# Reshaping an antibody interface on glutaredoxin

An arginine stands on a helix of glutaredoxin from Actinomycetes, one turn from a glutamate, presenting opposite charges side by side. This protein is the target of an antibody Fv with a heavy chain (HC) and a light chain (LC).

Target sequence: MAGEADEVRVYWRPGCPFCYALRLGLRLRRLPLPLRETNIWEDASAAGRVREITGGDETVPTVVVGSTTMVNPRPGAVVAAARSAC

Starting antibody: VH: EVQLLESGGGVVQPGGSLRLSCAASGFTFEYSVMNWVRQAPGRGLEWVSAIYGEDDRTYYADSVKGRFTISRDNSKNTLYLQMNSLRAEDTAVYYCAKIKYFRQGYIYTPRIAYWGQGTLVTVSS VL: DIVMTQSPLSLPVTPGEPASISCRSSQSVLDAFGLNYLDWYLQKPGQSPQLLIYLASNLLSGVPDRFSGSGSGTDFTLKISRVEAEDVGVYYCMQDRHGILTFGQGTRLEIK

Folding the sequences together gives this model.
Amino acid sequence: MAGEADEVRVYWRPGCPFCYALRLGLRLRRLPLPLRETNIWEDASAAGRVREITGGDETVPTVVVGSTTMVNPRPGAVVAAARSAC
Amino acid sequence: EVQLLESGGGVVQPGGSLRLSCAASGFTFEYSVMNWVRQAPGRGLEWVSAIYGEDDRTYYADSVKGRFTISRDNSKNTLYLQMNSLRAEDTAVYYCAKIKYFRQGYIYTPRIAYWGQGTLVTVSS
Amino acid sequence: DIVMTQSPLSLPVTPGEPASISCRSSQSVLDAFGLNYLDWYLQKPGQSPQLLIYLASNLLSGVPDRFSGSGSGTDFTLKISRVEAEDVGVYYCMQDRHGILTFGQGTRLEIK
């Protein structure tokens, strides 16, 4: 199945204004996939995945939809990725 | 420094089983996307299977689906390929392979960038 | 599955001369963001494959700039401006547009 997605995963952390903006923007949209939000400060495995993606730091918001990974995207890009992965 | 070392290859009869191992070091193993890719003698490359980090989702080529199982043990930094119901066409060098993320603007794409030395599996009667 | 077709399959080259390898996919590997999910690998004699070019045209760090990649959608080309002895081996294109990975048959580059 690689390439097909069953969720929109948003990695975020407390105190991140871009994270709050993106999460609000996505909740105001009709995503074609379930939205799953993961606080990386409460999940060491998720923080590790973000470090693997970004080459060593924990830059958030980071969004994964199937095989597409985006760092600090606008909500429209996330919706487009979700529609392409269906 | 990323290092990948495959082992467990050998000669086996059709219908038999083998388990391949890939010892990994130089990166955070449990978060990485890992792959098996094989190469039959004198032939080209064929992707076999992948396991994704964090949630360990697994994917298989149609040619091995139902017969092969990819797994890993994060406490040992080891990737596995359990191969059952082996056939002559499964004869190949099996490579363990790791992705690296490459950035294009705000999009990061995983590309296979690191390969082990391979382990030979021969399925012969 | 997307079928990847390479030509030529055998490419004898005089040292110092250019080389060109074609890769065609049965379906487009271009995504909605303008990325072509097409990579090039080199397998030198007795070695494991190594990544040379990712996403059609991006050279991996450490790859000599005599290598280049171009193309989009279904038609891709790898070029070597001046072939050196260290360039011998088998070149593979690979696509992963929809997550199922498929390789071309390989192009064996050799010095004549």

The arginine is R49 and the glutamate E52. The site also takes in the target's strand from T68 to V71, a helix bearing A77, A80 and A81, and the charged N-terminal region. Antibody residues carry an HC or LC label and are numbered sequentially along each chain. All structures here are computer models, and every effect on binding is predicted from them rather than measured.

## The target's N-terminus and strand edge

The first variant, HC R57W/Y59H in CDR-H2, is predicted to diminish binding. In the starting design, HC R57 forms a salt bridge with target D6, and HC Y59 rests against target M1 and A2. Tryptophan cannot replace that charge pairing, but the variant has no reliable model, and neither swap can be blamed alone.

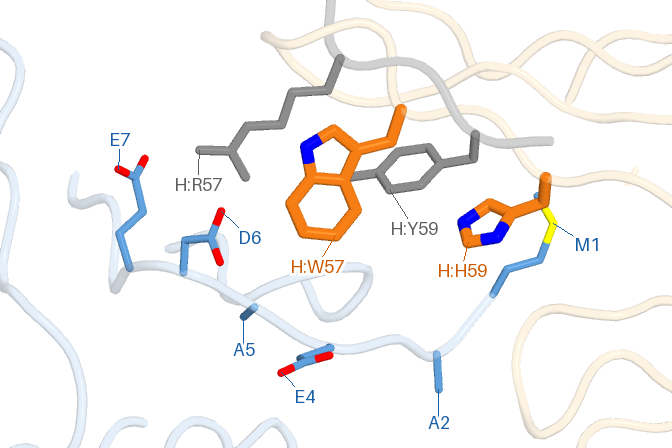
HC R57W/Y59H near target M1, A2 and D6, with old side chains in gray, new ones in orange and target residues in blue. Here and below, any dashes link polar atoms that lie close in one sampled model; the description keeps to bonds found in a majority of the models.

With HC Y108K in CDR-H3, the modelled interaction gets much weaker. The tyrosine lies against target I53, T69 and V71 while its backbone hydrogen-bonds to that of T69. Lysine yields no trustworthy pose; a flexible, charged chain probably covers this largely nonpolar patch poorly. The starting design remains the running best.

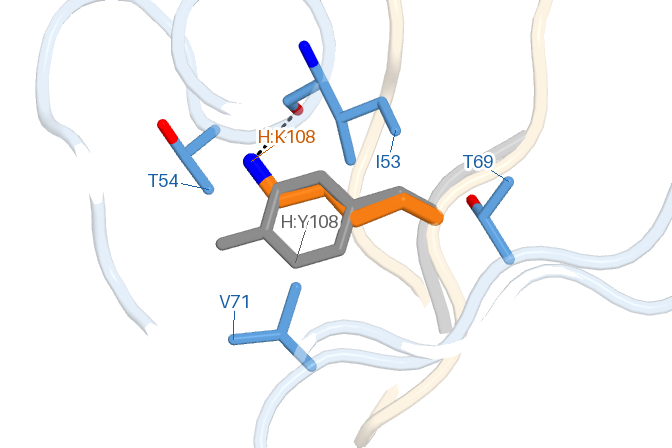
HC Y108K beside target I53, T54, T69 and V71.

## The alanine-rich helix and the neighboring strand

LC A32V in CDR-L1 is predicted to boost binding. Alanine only grazes target S84, whereas valine packs against both A80 and S84. Its extra methyl groups seem to fill spare room along the helix, and this variant becomes the running best.

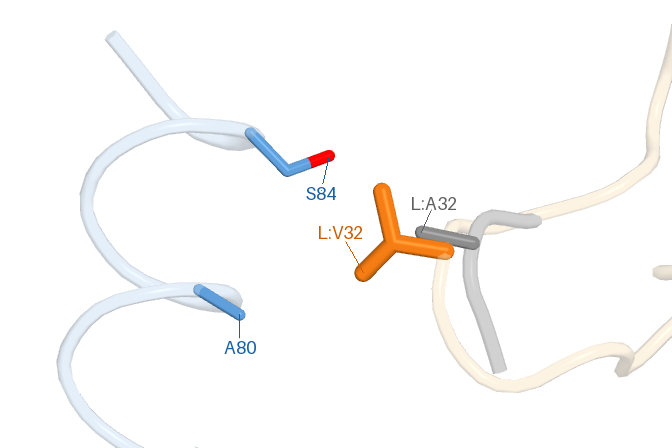
LC A32V beside target A80 and S84.

HC Y108D is strongly disfavored by the calculation. It removes the ring that covers target I53, T69 and V71, and again no dependable pose emerges. Since both charges fare badly here, the patch likely needs a large, uncharged partner.

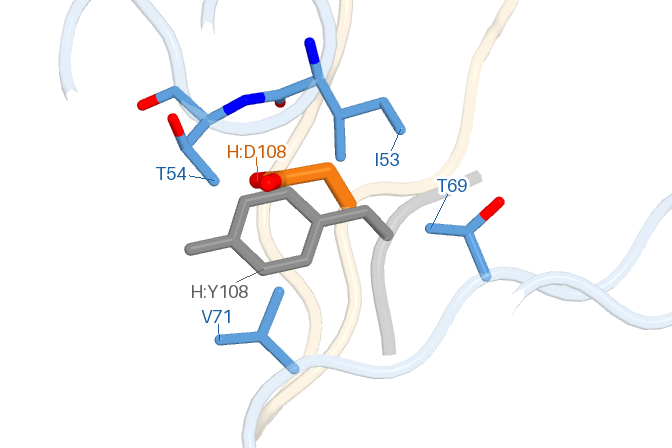
HC Y108D, laid onto the earlier design's pose, with target I53, T54, T69 and V71.

## Under CDR-H3 and around its rim

Predicted binding is sharply reduced by HC Y101R in CDR-H3. The tyrosine hydrogen-bonds to target R49 and packs against E52 and I53. Arginine keeps only the I53 contact and forms no salt bridge with E52. Small gains elsewhere do not compensate, suggesting that the ring's fit matters more than a nearby opportunity to pair charges.

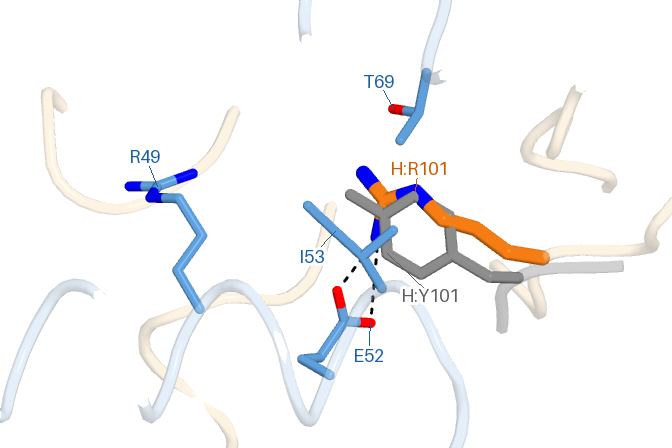
HC Y101R among target R49, E52, I53 and T69.

HC Y106Q/I107L, also in CDR-H3, makes the modelled interaction far weaker. HC Y106 covers target M70, P73 and A77 and pairs its backbone with V71, while HC I107 just brushes T69 and M70. Losing the aromatic ring is a plausible cause, but the swaps come together and the resulting pose is uncertain.

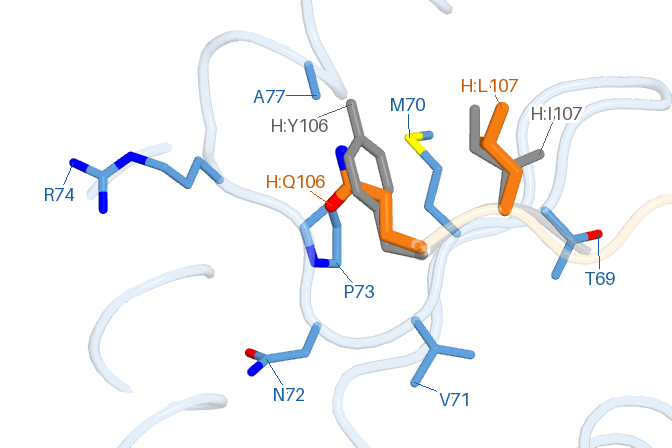
HC Y106Q/I107L near target T69, M70, V71, P73 and A77.

HC S32P with LC G99M leaves predicted binding essentially unchanged. In CDR-H1, proline trades the serine's hydrogen bond to target E52 for packing on the same residue. In CDR-L3, the glycine hardly reaches target A2 and G3, while methionine settles against G66 and S67. Gains and losses may cancel, and neither swap is kept.

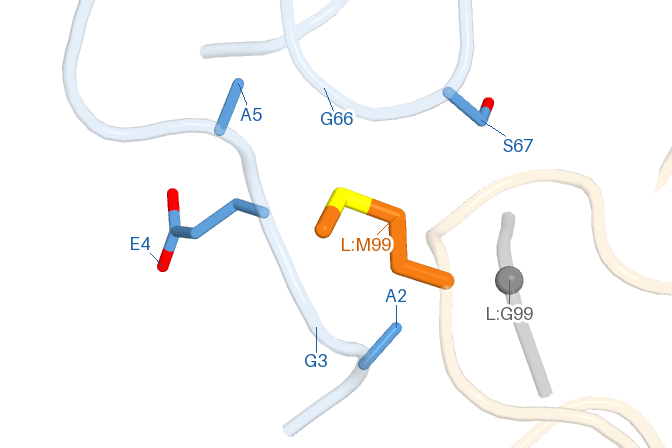
LC G99M near target A2, G3, G66 and S67.

The calculation heavily disfavors HC Y101V with LC F33H. Valine lacks the reach and hydroxyl that HC Y101 uses at target R49, E52 and I53. In CDR-L1, histidine puts a more polar ring where LC F33 meets target A77 and A81. Either could hurt, and the variant cannot be placed with confidence. The running best still carries only LC A32V.

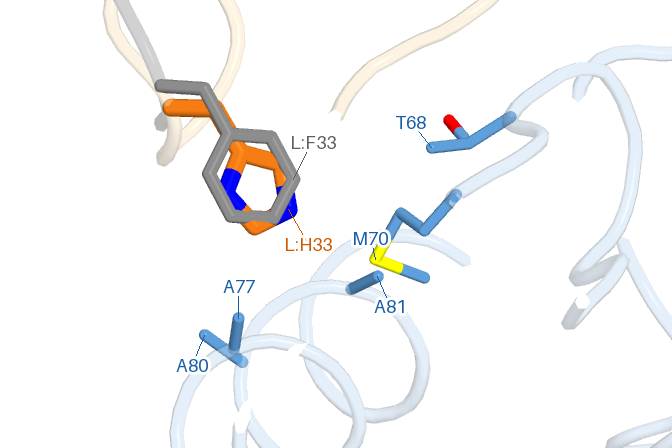
LC F33H near target A77, A80 and A81.

## The R49 helix and the charged patch beside it

Predicted binding is improved by HC Y31V/G53P. In CDR-H1, the tyrosine lies along target S45, G48 and R49; valine instead packs on G48, R49 and E52, and its backbone hydrogen-bonds to R49. In CDR-H2, the glycine has no stable contact, but proline leans on R49 and may also stiffen the loop.

The pair appears to fit more closely around the arginine, though the credit cannot be divided. Both swaps enter the running best, in which HC D55 now sits close to the like-charged target E7.

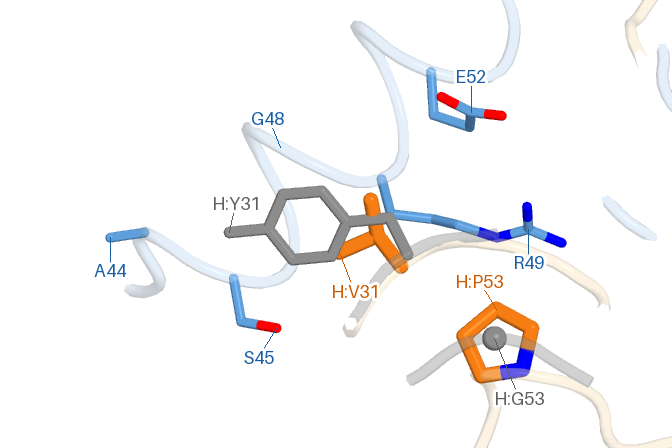
HC Y31V/G53P along target S45, G48, R49 and E52.

The modelled interaction gets stronger with HC D55N in CDR-H2. Aspartate makes a salt bridge with target R9, at the price of sitting near E7. Asparagine hydrogen-bonds to E7, R9 and R36, and the neighboring HC E54 gains packing on target R9 and Y11. A neutral amide can both donate and accept hydrogen bonds, which probably suits this mixed-charge patch. The swap is carried forward.

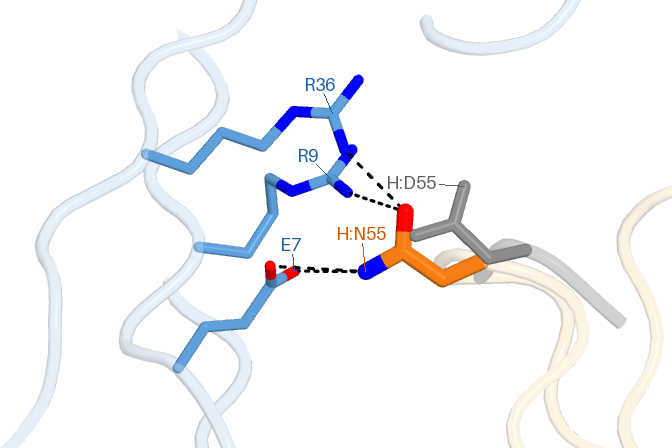
HC D55N among target E7, R9 and R36.

## The surface from M70 to E52

HC Y106F with LC L101K is favored by the calculation and becomes the running best. Phenylalanine keeps the packing on target M70 and A77 and the backbone bond to V71, but no longer touches P73. Position LC 101, in CDR-L3, has no lasting target contact as leucine or lysine. Elsewhere, HC Y101 gains packing on target T69 and HC S32 loses its bond to E52. These contacts do not clearly explain the gain or show which swap supplies it.

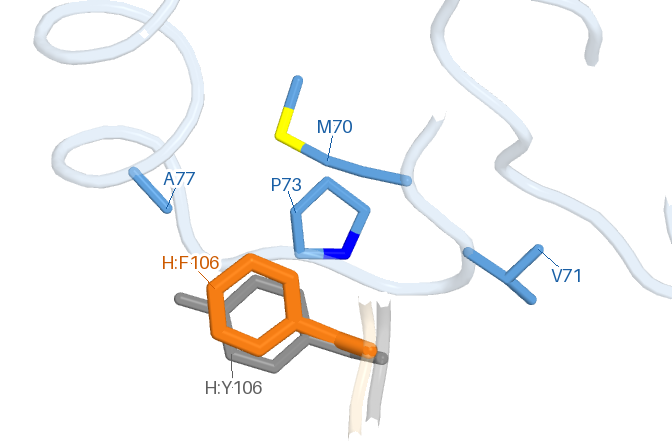
HC Y106F beside target M70, V71, P73 and A77.

HC Y101D is predicted to diminish binding. Of the tyrosine's contacts with target R49, E52, I53 and T69, aspartate retains only I53, and HC V31 also loses its backbone bond to R49. As with arginine, a charge seems a poor substitute for a ring that spans these residues.

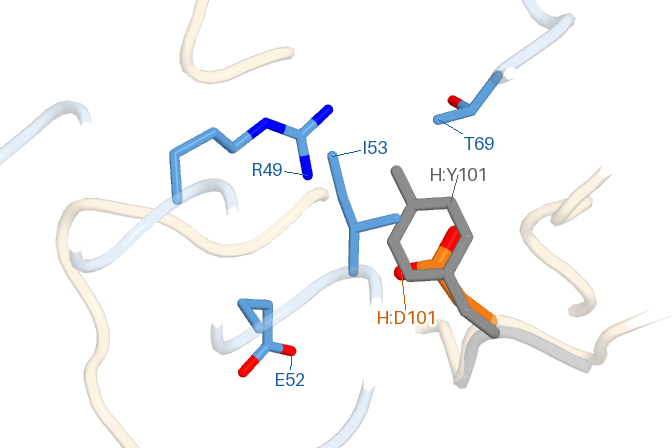
HC Y101D among target R49, E52, I53 and T69.

## The G66 loop and the flanking helices

Predicted binding stays about level with HC Y52R/Q104M. In CDR-H2, the tyrosine packs on target S67; arginine touches G66 and S67 and hydrogen-bonds to the G66 backbone. Position HC 104, in CDR-H3, makes no steady contact either way. Losses elsewhere, including the bond from HC N55 to target R36, may offset the gain, and the pair is not kept.

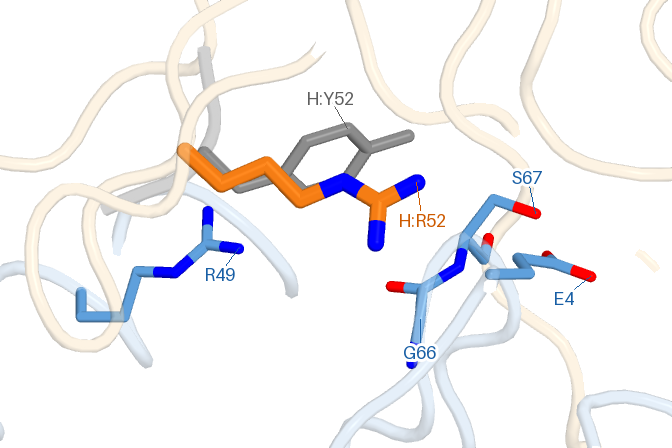
HC Y52R near target E4, R49, G66 and S67.

With HC Y52D and LC F33W, the modelled interaction gets weaker. Aspartate gives up target S67 and only skims R49, while tryptophan covers the same A77, A80 and A81 as phenylalanine. HC P53 loses its packing on target R49, and HC E54 gains a salt bridge to R9 but comes close to the like-charged E7. This suggests a disturbed CDR-H2, although tryptophan may contribute.

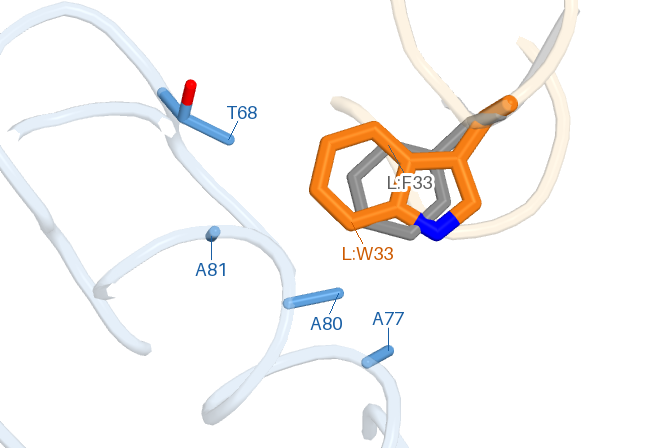
LC F33W against target A77, A80 and A81.

HC Y52R alone leaves predicted binding much the same. Arginine hydrogen-bonds to the backbones of target E4 and G66 and packs on G66 in place of S67. Polar bonds at an exposed loop compete with water, so the exchange may be roughly even. The tyrosine stays.

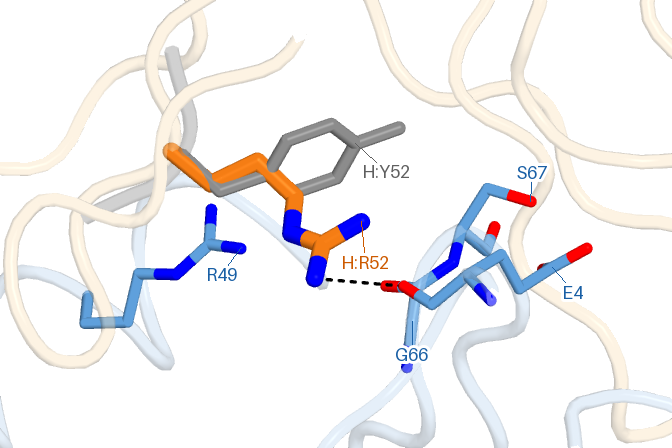
HC Y52R with target E4, G66 and S67, and R49 nearby.

The calculation is indifferent to HC K98R in CDR-H3. Both lysine and arginine form a salt bridge with target E52, and the return of the HC S32 bond to E52 brings no clear benefit. Either positive side chain appears to serve, and lysine is retained.

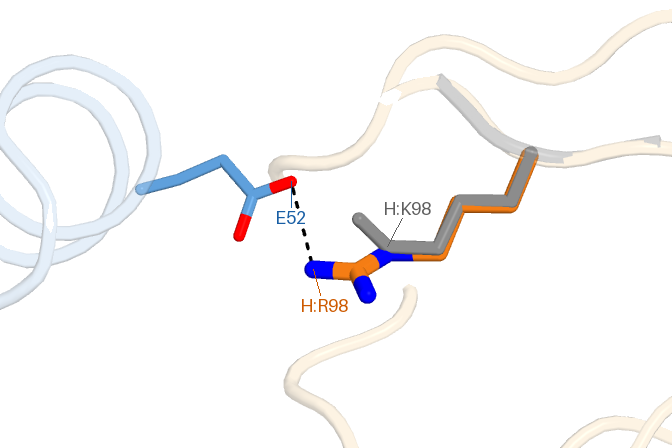
HC K98R facing target E52.

## What this target wants

The best design combines HC Y31V/G53P/D55N/Y106F with LC A32V/L101K. It is predicted to bind far better than the starting antibody, and its interface is modelled with confidence.

Final antibody: VH: EVQLLESGGGVVQPGGSLRLSCAASGFTFEVSVMNWVRQAPGRGLEWVSAIYPENDRTYYADSVKGRFTISRDNSKNTLYLQMNSLRAEDTAVYYCAKIKYFRQGFIYTPRIAYWGQGTLVTVSS VL: DIVMTQSPLSLPVTPGEPASISCRSSQSVLDVFGLNYLDWYLQKPGQSPQLLIYLASNLLSGVPDRFSGSGSGTDFTLKISRVEAEDVGVYYCMQDRHGIKTFGQGTRLEIK

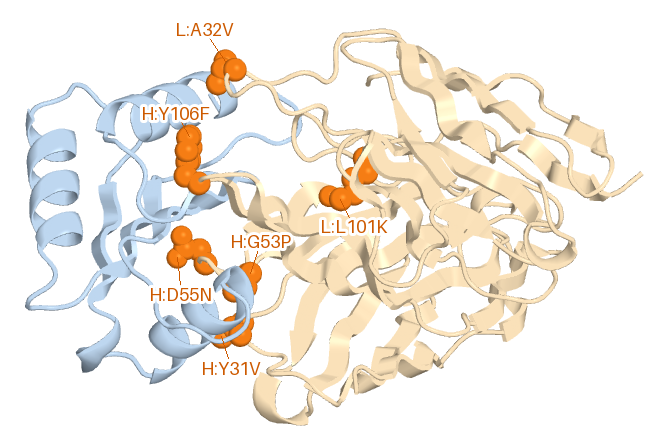
The final complex, with the target in pale blue, the antibody in pale orange and the side chains that differ from the start as orange spheres.

The predictions favor an aromatic core in CDR-H3: HC Y101 across target R49, E52, I53 and T69, HC Y108 over I53 and V71, and HC F106 on M70 and A77. The backbones of HC F106 and Y108 also pair with the target's strand edge.

Around this core, they favor compact nonpolar side chains: HC V31 and P53 together at target R49, and LC V32 beside LC F33 on the alanine-rich helix. A neutral amide at HC 55 suits the mixed charges of target E7, R9 and R36. The best design keeps salt bridges from HC E54 to target R49, HC R57 to D6 and HC K98 to E52, with arginine an equal alternative at HC 98.

The calculations argue most clearly against putting either charge at HC 101 or HC 108. They also disfavor aspartate at HC 55 and, less conclusively, giving up the ring at HC 106. Extra contacts around the target's G66 loop bring no predicted gain.